The starting design is a nanobody directed at an RloB domain-containing protein. Every structure and binding effect described here comes from computation rather than measurement, and residues are numbered sequentially along each chain, not by an antibody scheme.

Target sequence: MRPPYPRVLIVCEGAKTEVSYFEEIRQKSRIPSVNVRVIHSPLGQEPKQIIEGAEQEFGKTKAFEKVYAVFDRDAHLTYANAIVMAEARDNRFKNDEKRLVGFKAIVSVPSFEFWLLLHFADIKAALHRNAALQELKKYLPEYRKGMKGIFQCTEANLEIAIERAKALKATSFRLPGNDAYTDVHELVISLRNLKK

Starting nanobody: QVQLQESGGGLVQAGGSLRLSCAASGSTSSINAMGWYRQAPGKEREFVAAILTDGTTDYADSVKGRFTISRDNAKNTVYLQMNSLKPEDTAVYYCAVRTRLLPSKYYWGQGTQVTVSS

Folding the sequences together gives this model.
Amino acid sequence: MRPPYPRVLIVCEGAKTEVSYFEEIRQKSRIPSVNVRVIHSPLGQEPKQIIEGAEQEFGKTKAFEKVYAVFDRDAHLTYANAIVMAEARDNRFKNDEKRLVGFKAIVSVPSFEFWLLLHFADIKAALHRNAALQELKKYLPEYRKGMKGIFQCTEANLEIAIERAKALKATSFRLPGNDAYTDVHELVISLRNLKK
Amino acid sequence: QVQLQESGGGLVQAGGSLRLSCAASGSTSSINAMGWYRQAPGKEREFVAAILTDGTTDYADSVKGRFTISRDNAKNTVYLQMNSLKPEDTAVYYCAVRTRLLPSKYYWGQGTQVTVSS
């Protein structure tokens, strides 16, 4: 018997933080694990490898309707290739029900910690990776990569984080050279809407 | 690489209108935002208006309600309709685009002069 809503594959770059975060969202939303599968990249942590690993994982069952590759913009050359690779795959495959498969890159600049930081501060300027982490630790002093319960620690501010991420995109053209950016809000919204 | 060709500038009396155009060519498939900046003599270049590929628009407060940005995605061309022009709008207007691949890098046109006489 097929689940009543789309099956989603999420393939993450980060060692444990992103996997734990999205798994926690799945559990809190009471979504069955058959409908949302969250894994660490099987082929490596470079953006290109994350795309390749996501496609390989999709191919094992072909059951998913949406595939998300989640990564930071660290490796500039592999980053650009990964974006092109994701766009080339979007709506290119059909799954086991002959439905077109969405294939999306979910990117944070400089890193996933920037998404977390938006829960606590309205940051619109470009930050280096270390600065984003240091700023986040002012609000979450115990934060470390792989920390469990990070969604619980940030959930009370989720709506403002989503609005800050949306506003950042909408006004992003105003400041040349400012590349502070995250797509994570789009994936979070997609998961929240999945049970419709 | 993206190349930009601007047109439509000129001299106009206060209260008048102009329509600027900017056509993008070259490696255009990854363009995710197009827009306009301007630079008056002795001042810094400032944001005027932008349009994203999803149709979202953004305007500087000084032009909101008077200027309208629009886009023809098939031609990779952005337009700026400038109504109710004021002498303070006098500037060189630069077309700019941003790509998803290098979001911190803008490609710039050479600029087109807009002069609004009182």

The nanobody gathers around the target's F173, enclosing the ring with its own A33, Y37, F47, A50, A96, R98 and Y106. Next door, the target's R174 forms a salt bridge with binder D58. CDR3 reaches farther, to the target loop containing G177 and the helix bearing A80, I83 and V84. The starting sequence is the first working design. Below, substituted residues always belong to the nanobody, and the partners they touch belong to the target.

The first candidate is A50→L/S104→Y. In CDR2, A50 rests against F173, while S104 in CDR3 touches G177 and D179 and makes a backbone-to-backbone hydrogen bond with G177. The result is a much poorer predicted binder, and it is set aside. L50 adds contact with A170, but Y104 moves to S172 and Y181, giving up the G177 bond. Despite new contacts elsewhere, binder Y37, T56 and D58 each lose a partner, suggesting that the added bulk shifts the fit.

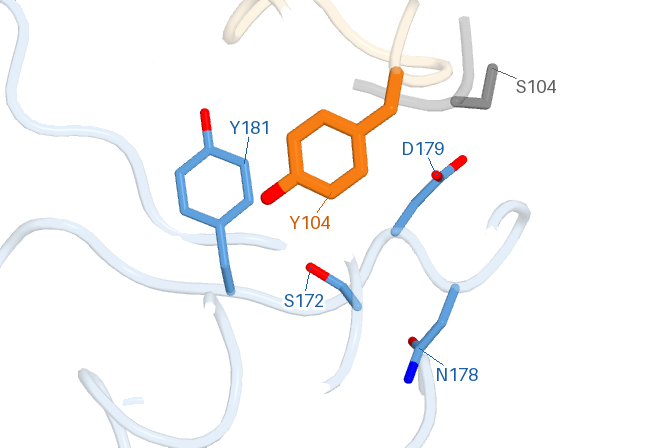
S104→Y near target S172, N178, D179 and Y181, with the old binder laid onto the new pose; close-ups show old side chains in gray, new ones in orange and target residues in blue. Dashes in these pictures mark polar contacts in a single prediction; the description keeps to bonds found in a majority of the models.

P103→Q/S104→G/Y106→R falls entirely within CDR3. P103 grazes R73 and D179, S104 holds G177, and Y106 lies on F173 and P176 while hydrogen-bonding to the backbone of S172 and F173. The modelled interface deteriorates sharply, and the working design stands. No reliable pose emerges, so contacts cannot explain the result. Removing a proline while adding a glycine may loosen the loop too much in this particular sequence.

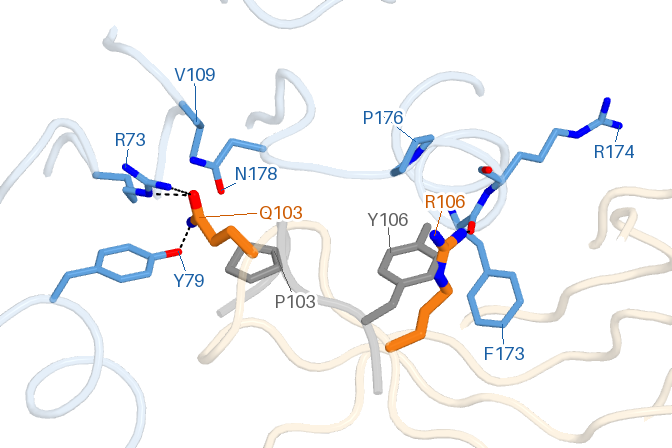
Y106→R and P103→Q among target R73, Y79, F173, R174 and P176.

In A33→R/L52→S/Y59→N, CDR1's A33 borders F173. Within CDR2, L52 brushes K169 and A170, and the backbone of Y59 hydrogen-bonds to R174. This is a far poorer predicted binder and is dropped. Its placement is uncertain, but a long, charged arginine plausibly crowds the space that alanine leaves for F173.

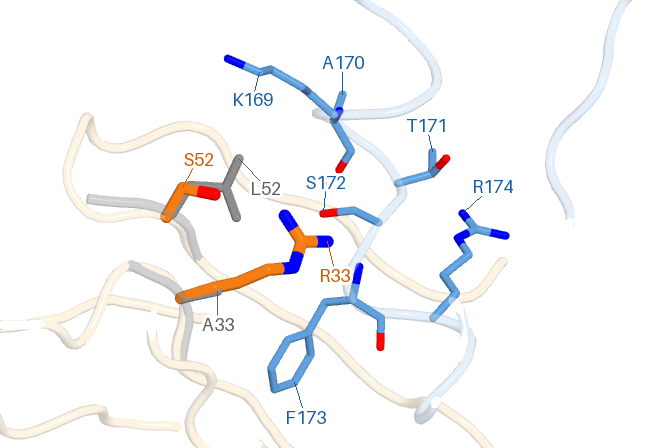
A33→R and L52→S beside target K169 through R174, with the variant laid onto the earlier pose.

L101→Y/P103→E replaces the CDR3 leucine that nestles against A80, I83 and V84, along with the proline skirting R73 and D179. The modelled interface deteriorates badly, and neither substitution is kept. There is no trustworthy pose to inspect. Tyrosine may fit the small hydrophobic patch poorly, or glutamate may be unwelcome near the acidic D179.

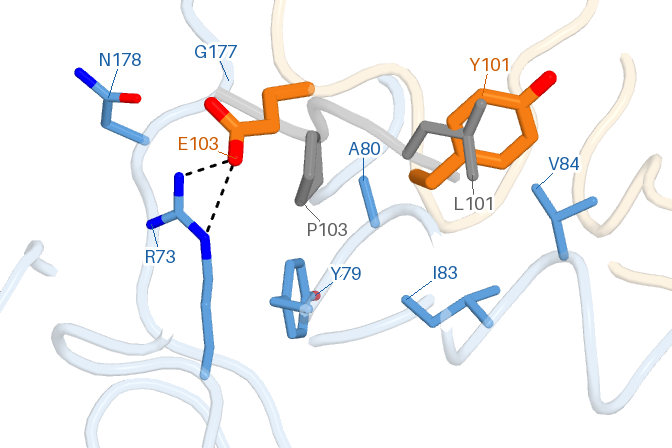
L101→Y and P103→E near target R73, A80, I83, V84 and G177.

Next comes L52→D/A96→Y/Y106→N. L52 has only glancing contact with K169 and A170, whereas A96 and Y106 of CDR3 both flank F173. A much poorer predicted binder results, with no dependable pose, and the working design is unchanged. Tyrosine at 96 could occupy room that F173 needs, while asparagine at 106 may be too short to cover it.

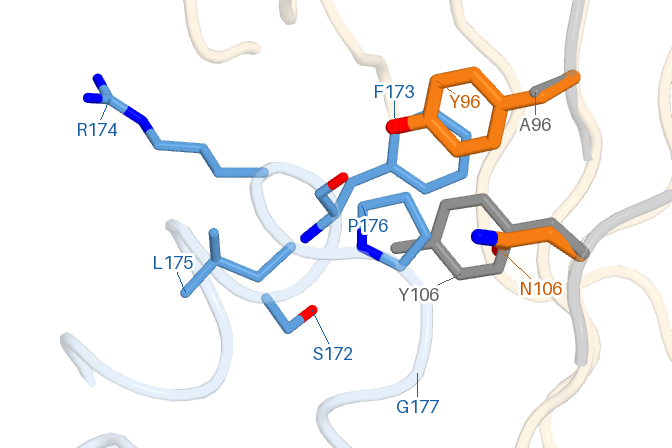
Y106→N and A96→Y along target S172 through G177, with the variant laid onto the earlier pose.

D58→W/Y59→F alters neighbors in CDR2. D58 touches T171 and pairs with the charge of R174, which also bonds to the backbone of Y59. The modelled interface deteriorates severely, so the pair is discarded. Without a credible pose the cause is a guess, but tryptophan cannot form the salt bridge, whereas phenylalanine could in principle preserve a backbone bond.

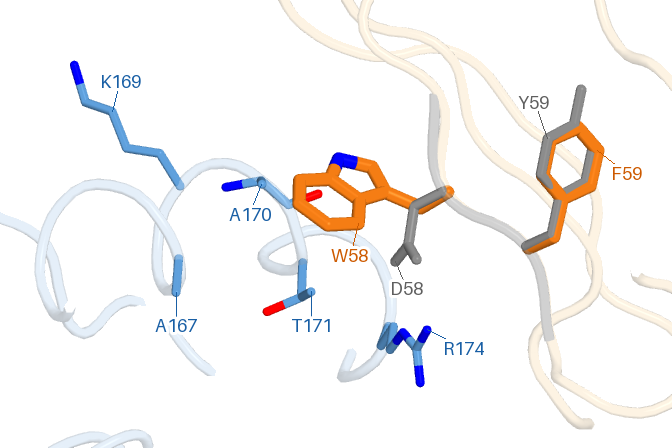
D58→W and Y59→F near target A170, T171 and R174, with the variant laid onto the earlier pose.

A50→W/R98→S/L101→I touches both the F173 pocket and the helix patch. A50 and CDR3's R98 contact F173, R98 also hydrogen-bonds to S172, and L101 covers A80, I83 and V84. The candidate is rejected as a far poorer predicted binder, lacking a convincing pose. Both enlargements of A50 have now fared badly, hinting at limited room, though neither is tested alone.

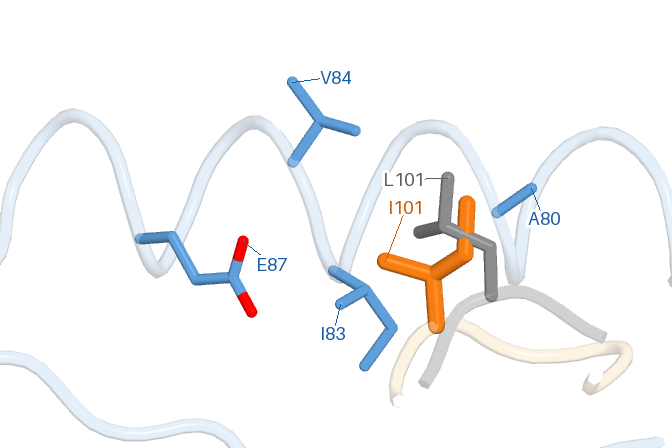
L101→I by target A80, I83, V84 and E87, with the variant laid onto the earlier pose.

With T56→I/D58→P/Y106→F, the affected contacts are those of CDR2's T56 with A170, D58 with T171 and R174, and Y106 with S172, F173 and P176. The modelled interface deteriorates steeply, no pose is well supported, and nothing carries forward. Proline removes the negative charge and may distort the strand, while phenylalanine lacks tyrosine's hydrogen-bonding hydroxyl. Either could contribute.

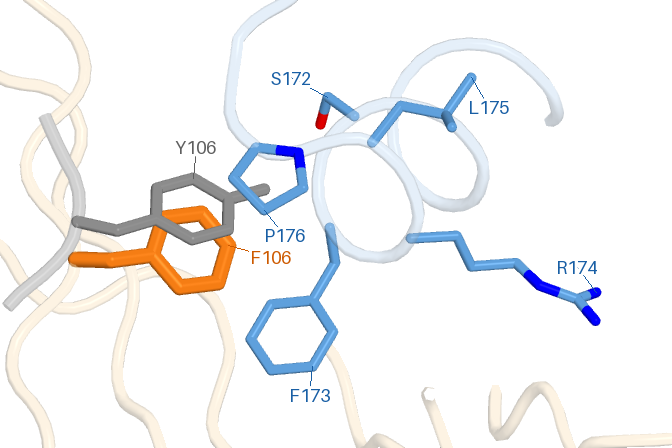
Y106→F beside target S172 through P176.

R98→N/L101→I/Y106→R changes the two CDR3 residues that bond to S172 and lean on F173, plus the leucine on the helix patch. It is a poorer predicted binder, by a smaller margin than the earlier candidates, and is not adopted. N98 keeps F173 and the bond to S172's backbone but loses the bond to its side chain. I101 reaches only A80, and R106 retains only F173. The decline probably reflects this general thinning of contact, which extends to binder Y37, T56 and D58.

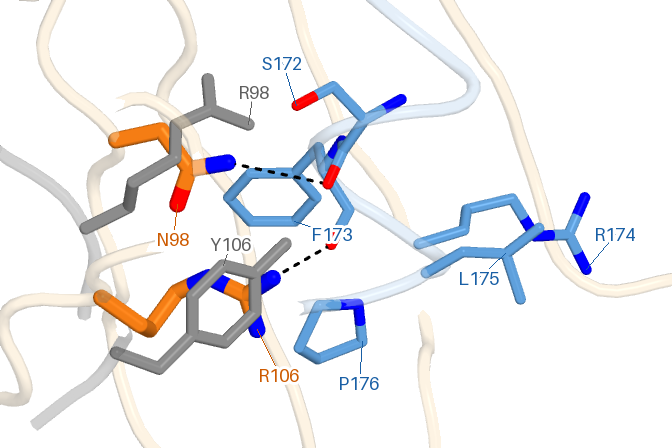
Y106→R and R98→N against target S172 through P176.

In T56→K/Y59→Q/L101→W, the original residues meet A170, R174 and the A80, I83 and V84 patch, respectively. This makes a much poorer predicted binder, and the starting sequence remains the working design. The pose is unresolved. Tryptophan may be oversized for the patch, and lysine brings positive charge toward K169 and R174.

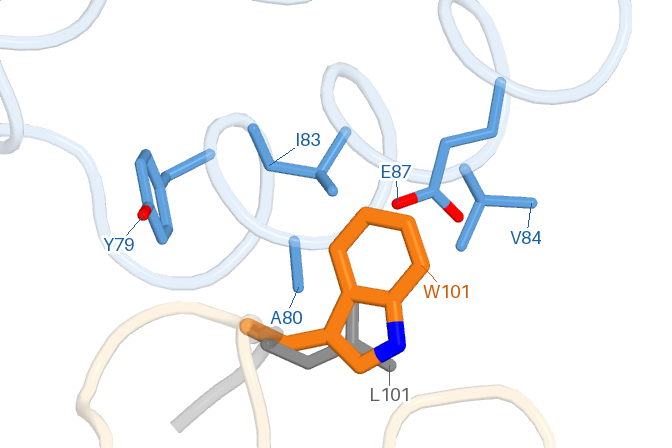
L101→W near target Y79, A80, I83, V84 and E87, with the variant laid onto the earlier pose.

L52→V/S104→D/Y106→R revisits the light touch on K169 and A170, the backbone bond to G177, and the side chain lying across F173 and P176. The modelled interface improves, and this becomes the working design. V52 settles against K169 and A170, D104 preserves serine's contacts, and R106 reproduces tyrosine's. Binder S29 gains a hydrogen bond to E87, though T56 leaves A170 and R98 loses its bond to the S172 backbone. The compact valine may seat CDR2 better, but its share cannot be separated. Arginine, with a long stem and a hydrogen-bonding tip, can evidently stand in for tyrosine here, although it also appears in two poorer candidates.

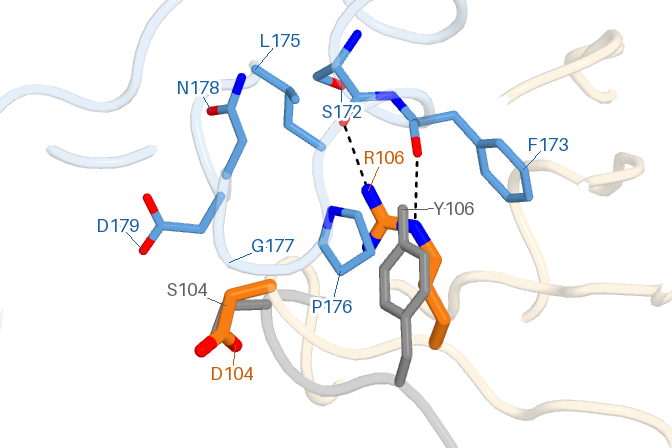
Y106→R and S104→D near target S172, F173, P176, G177 and D179.

V52→L/L101→V/D104→S restores two original residues, at the contacts with K169 and A170 and with G177 and D179, and shortens the leucine spanning A80, I83 and V84. The modelled interface deteriorates greatly, so the working design is retained. L52 keeps both partners and S104 loses only D179, but V101 touches I83 alone. Like isoleucine, valine branches close to the backbone and may be unable to span the patch, though the reversions could also matter.

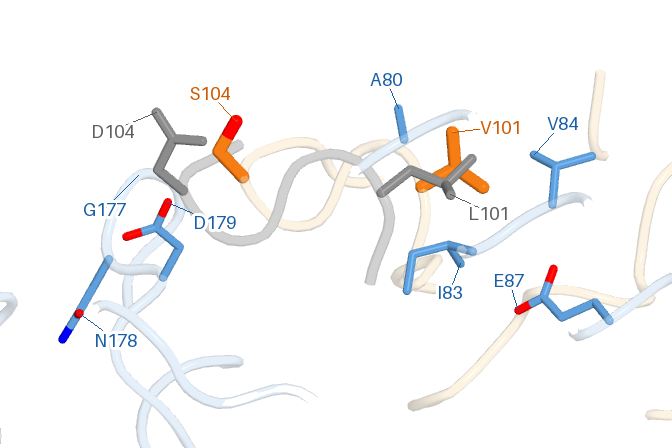
D104→S and L101→V near target A80, I83, V84, G177 and D179.

For N32→D/P103→Q, CDR1's N32 starts out barely reaching Y181, while P103 now rests on R73, D179 and Y181. The pair yields a better predicted binder and joins the working design. D32 has no stable partner, Q103 keeps D179 and Y181, and binder S29, R100 and D104 each lose a contact. These contacts do not account for the gain.

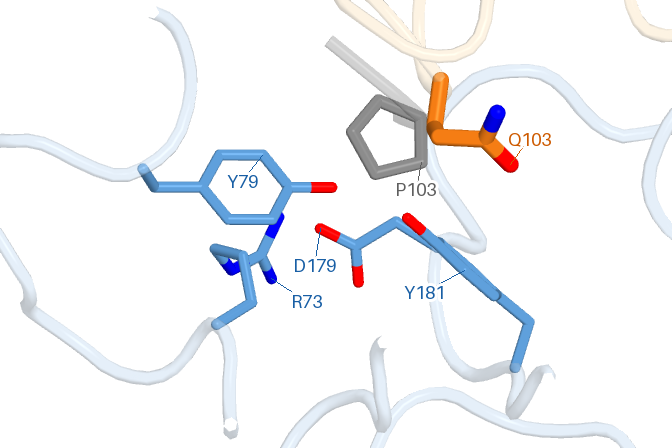
P103→Q among target R73, Y79, D179 and Y181.

S30→G/L102→D/D104→G acts on lightly engaged positions. S30 in CDR1 grazes E87, L102 in CDR3 has no consistent partner, and D104 lies against G177. The modelled interface improves, and all three substitutions carry forward. G30 hydrogen-bonds to E87 through its backbone, D102 forms a salt bridge with R73, and G104 makes the backbone bond to G177. Binder D32 now engages Y181, although L101 slips off V84. Plausibly, the acidic charge is better placed facing R73 than beside D179, and the glycines help the backbone approach.

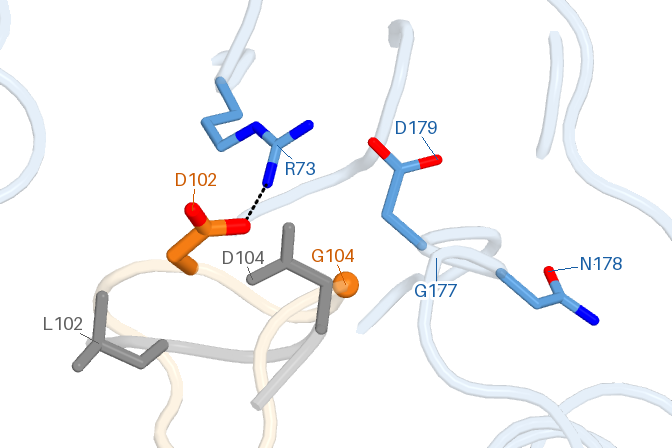
D104→G and L102→D near target R73, G177, N178 and D179.

D58→R/A96→G/Q103→Y replaces the aspartate paired with R174, an alanine against F173, and a glutamine that now hydrogen-bonds to R73 and Y79 while resting on D179 and Y181. The outcome is a far poorer predicted binder, which is not kept. R58 contacts A167 and A170 instead of R174, G96 scarcely reaches F173, and Y103 lies on Y79, V109 and Y181 without glutamine's hydrogen bonds. Binder Y59 also releases R174, and D32 releases Y181. Charge repulsion at 58 and a less snug pocket are likely contributors.

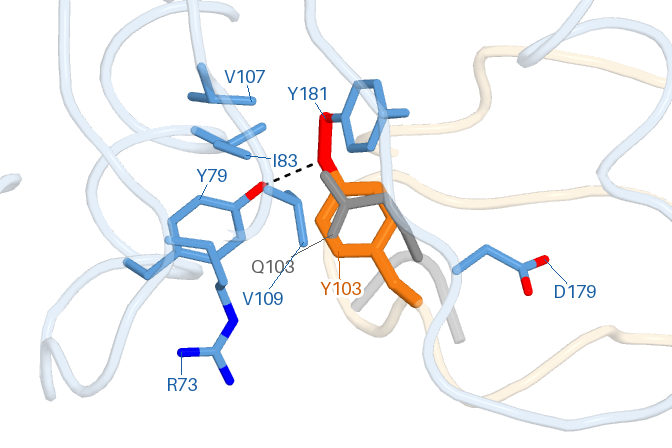
Q103→Y among target R73, Y79, V109, D179 and Y181.

The best design overall therefore carries S30→G/N32→D/L52→V/L102→D/P103→Q/S104→G/Y106→R. It is a much better predicted binder than the start, with a confidently modelled interface. It includes the three substitutions at 103, 104 and 106 that fare so badly together in the starting sequence, showing how much context matters.

Final nanobody: QVQLQESGGGLVQAGGSLRLSCAASGSTSGIDAMGWYRQAPGKEREFVAAIVTDGTTDYADSVKGRFTISRDNAKNTVYLQMNSLKPEDTAVYYCAVRTRLDQGKRYWGQGTQVTVSS

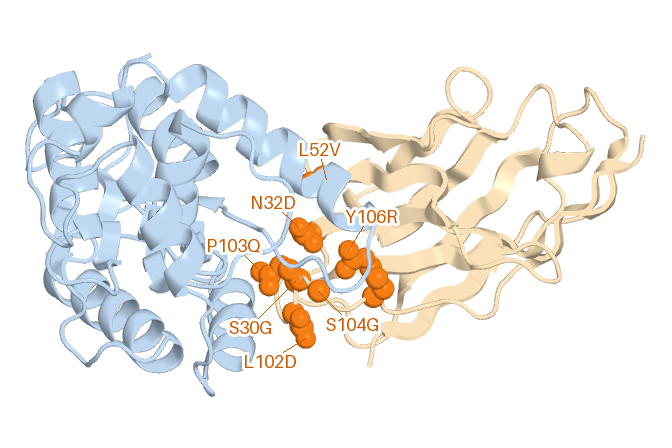
The final complex, with the target in pale blue, the binder in pale orange and side chains that differ from the start as orange spheres.

For this target, the predictions favor a close-fitting pocket around its F173: binder alanines at 33, 50 and 96, aromatic Y37 and F47, and long side chains at 98 and 106 that can hydrogen-bond to the target's S172 and F173. They favor binder aspartates at 58 and 102 opposite the target's R174 and R73, leucine at 101 on the A80 and I83 patch, and a compact valine at 52 against K169 and A170. In the final context, the binder's Q103 supplies hydrogen bonds, and small residues at 30 and 104 allow backbone bonds to the target's E87 and G177. The changes to avoid are crowding the F173 pocket, removing the acid at 58, placing a bulky ring at 104, and swapping L101 for an aromatic or beta-branched residue. Because every candidate combines substitutions, each of these preferences remains an inference.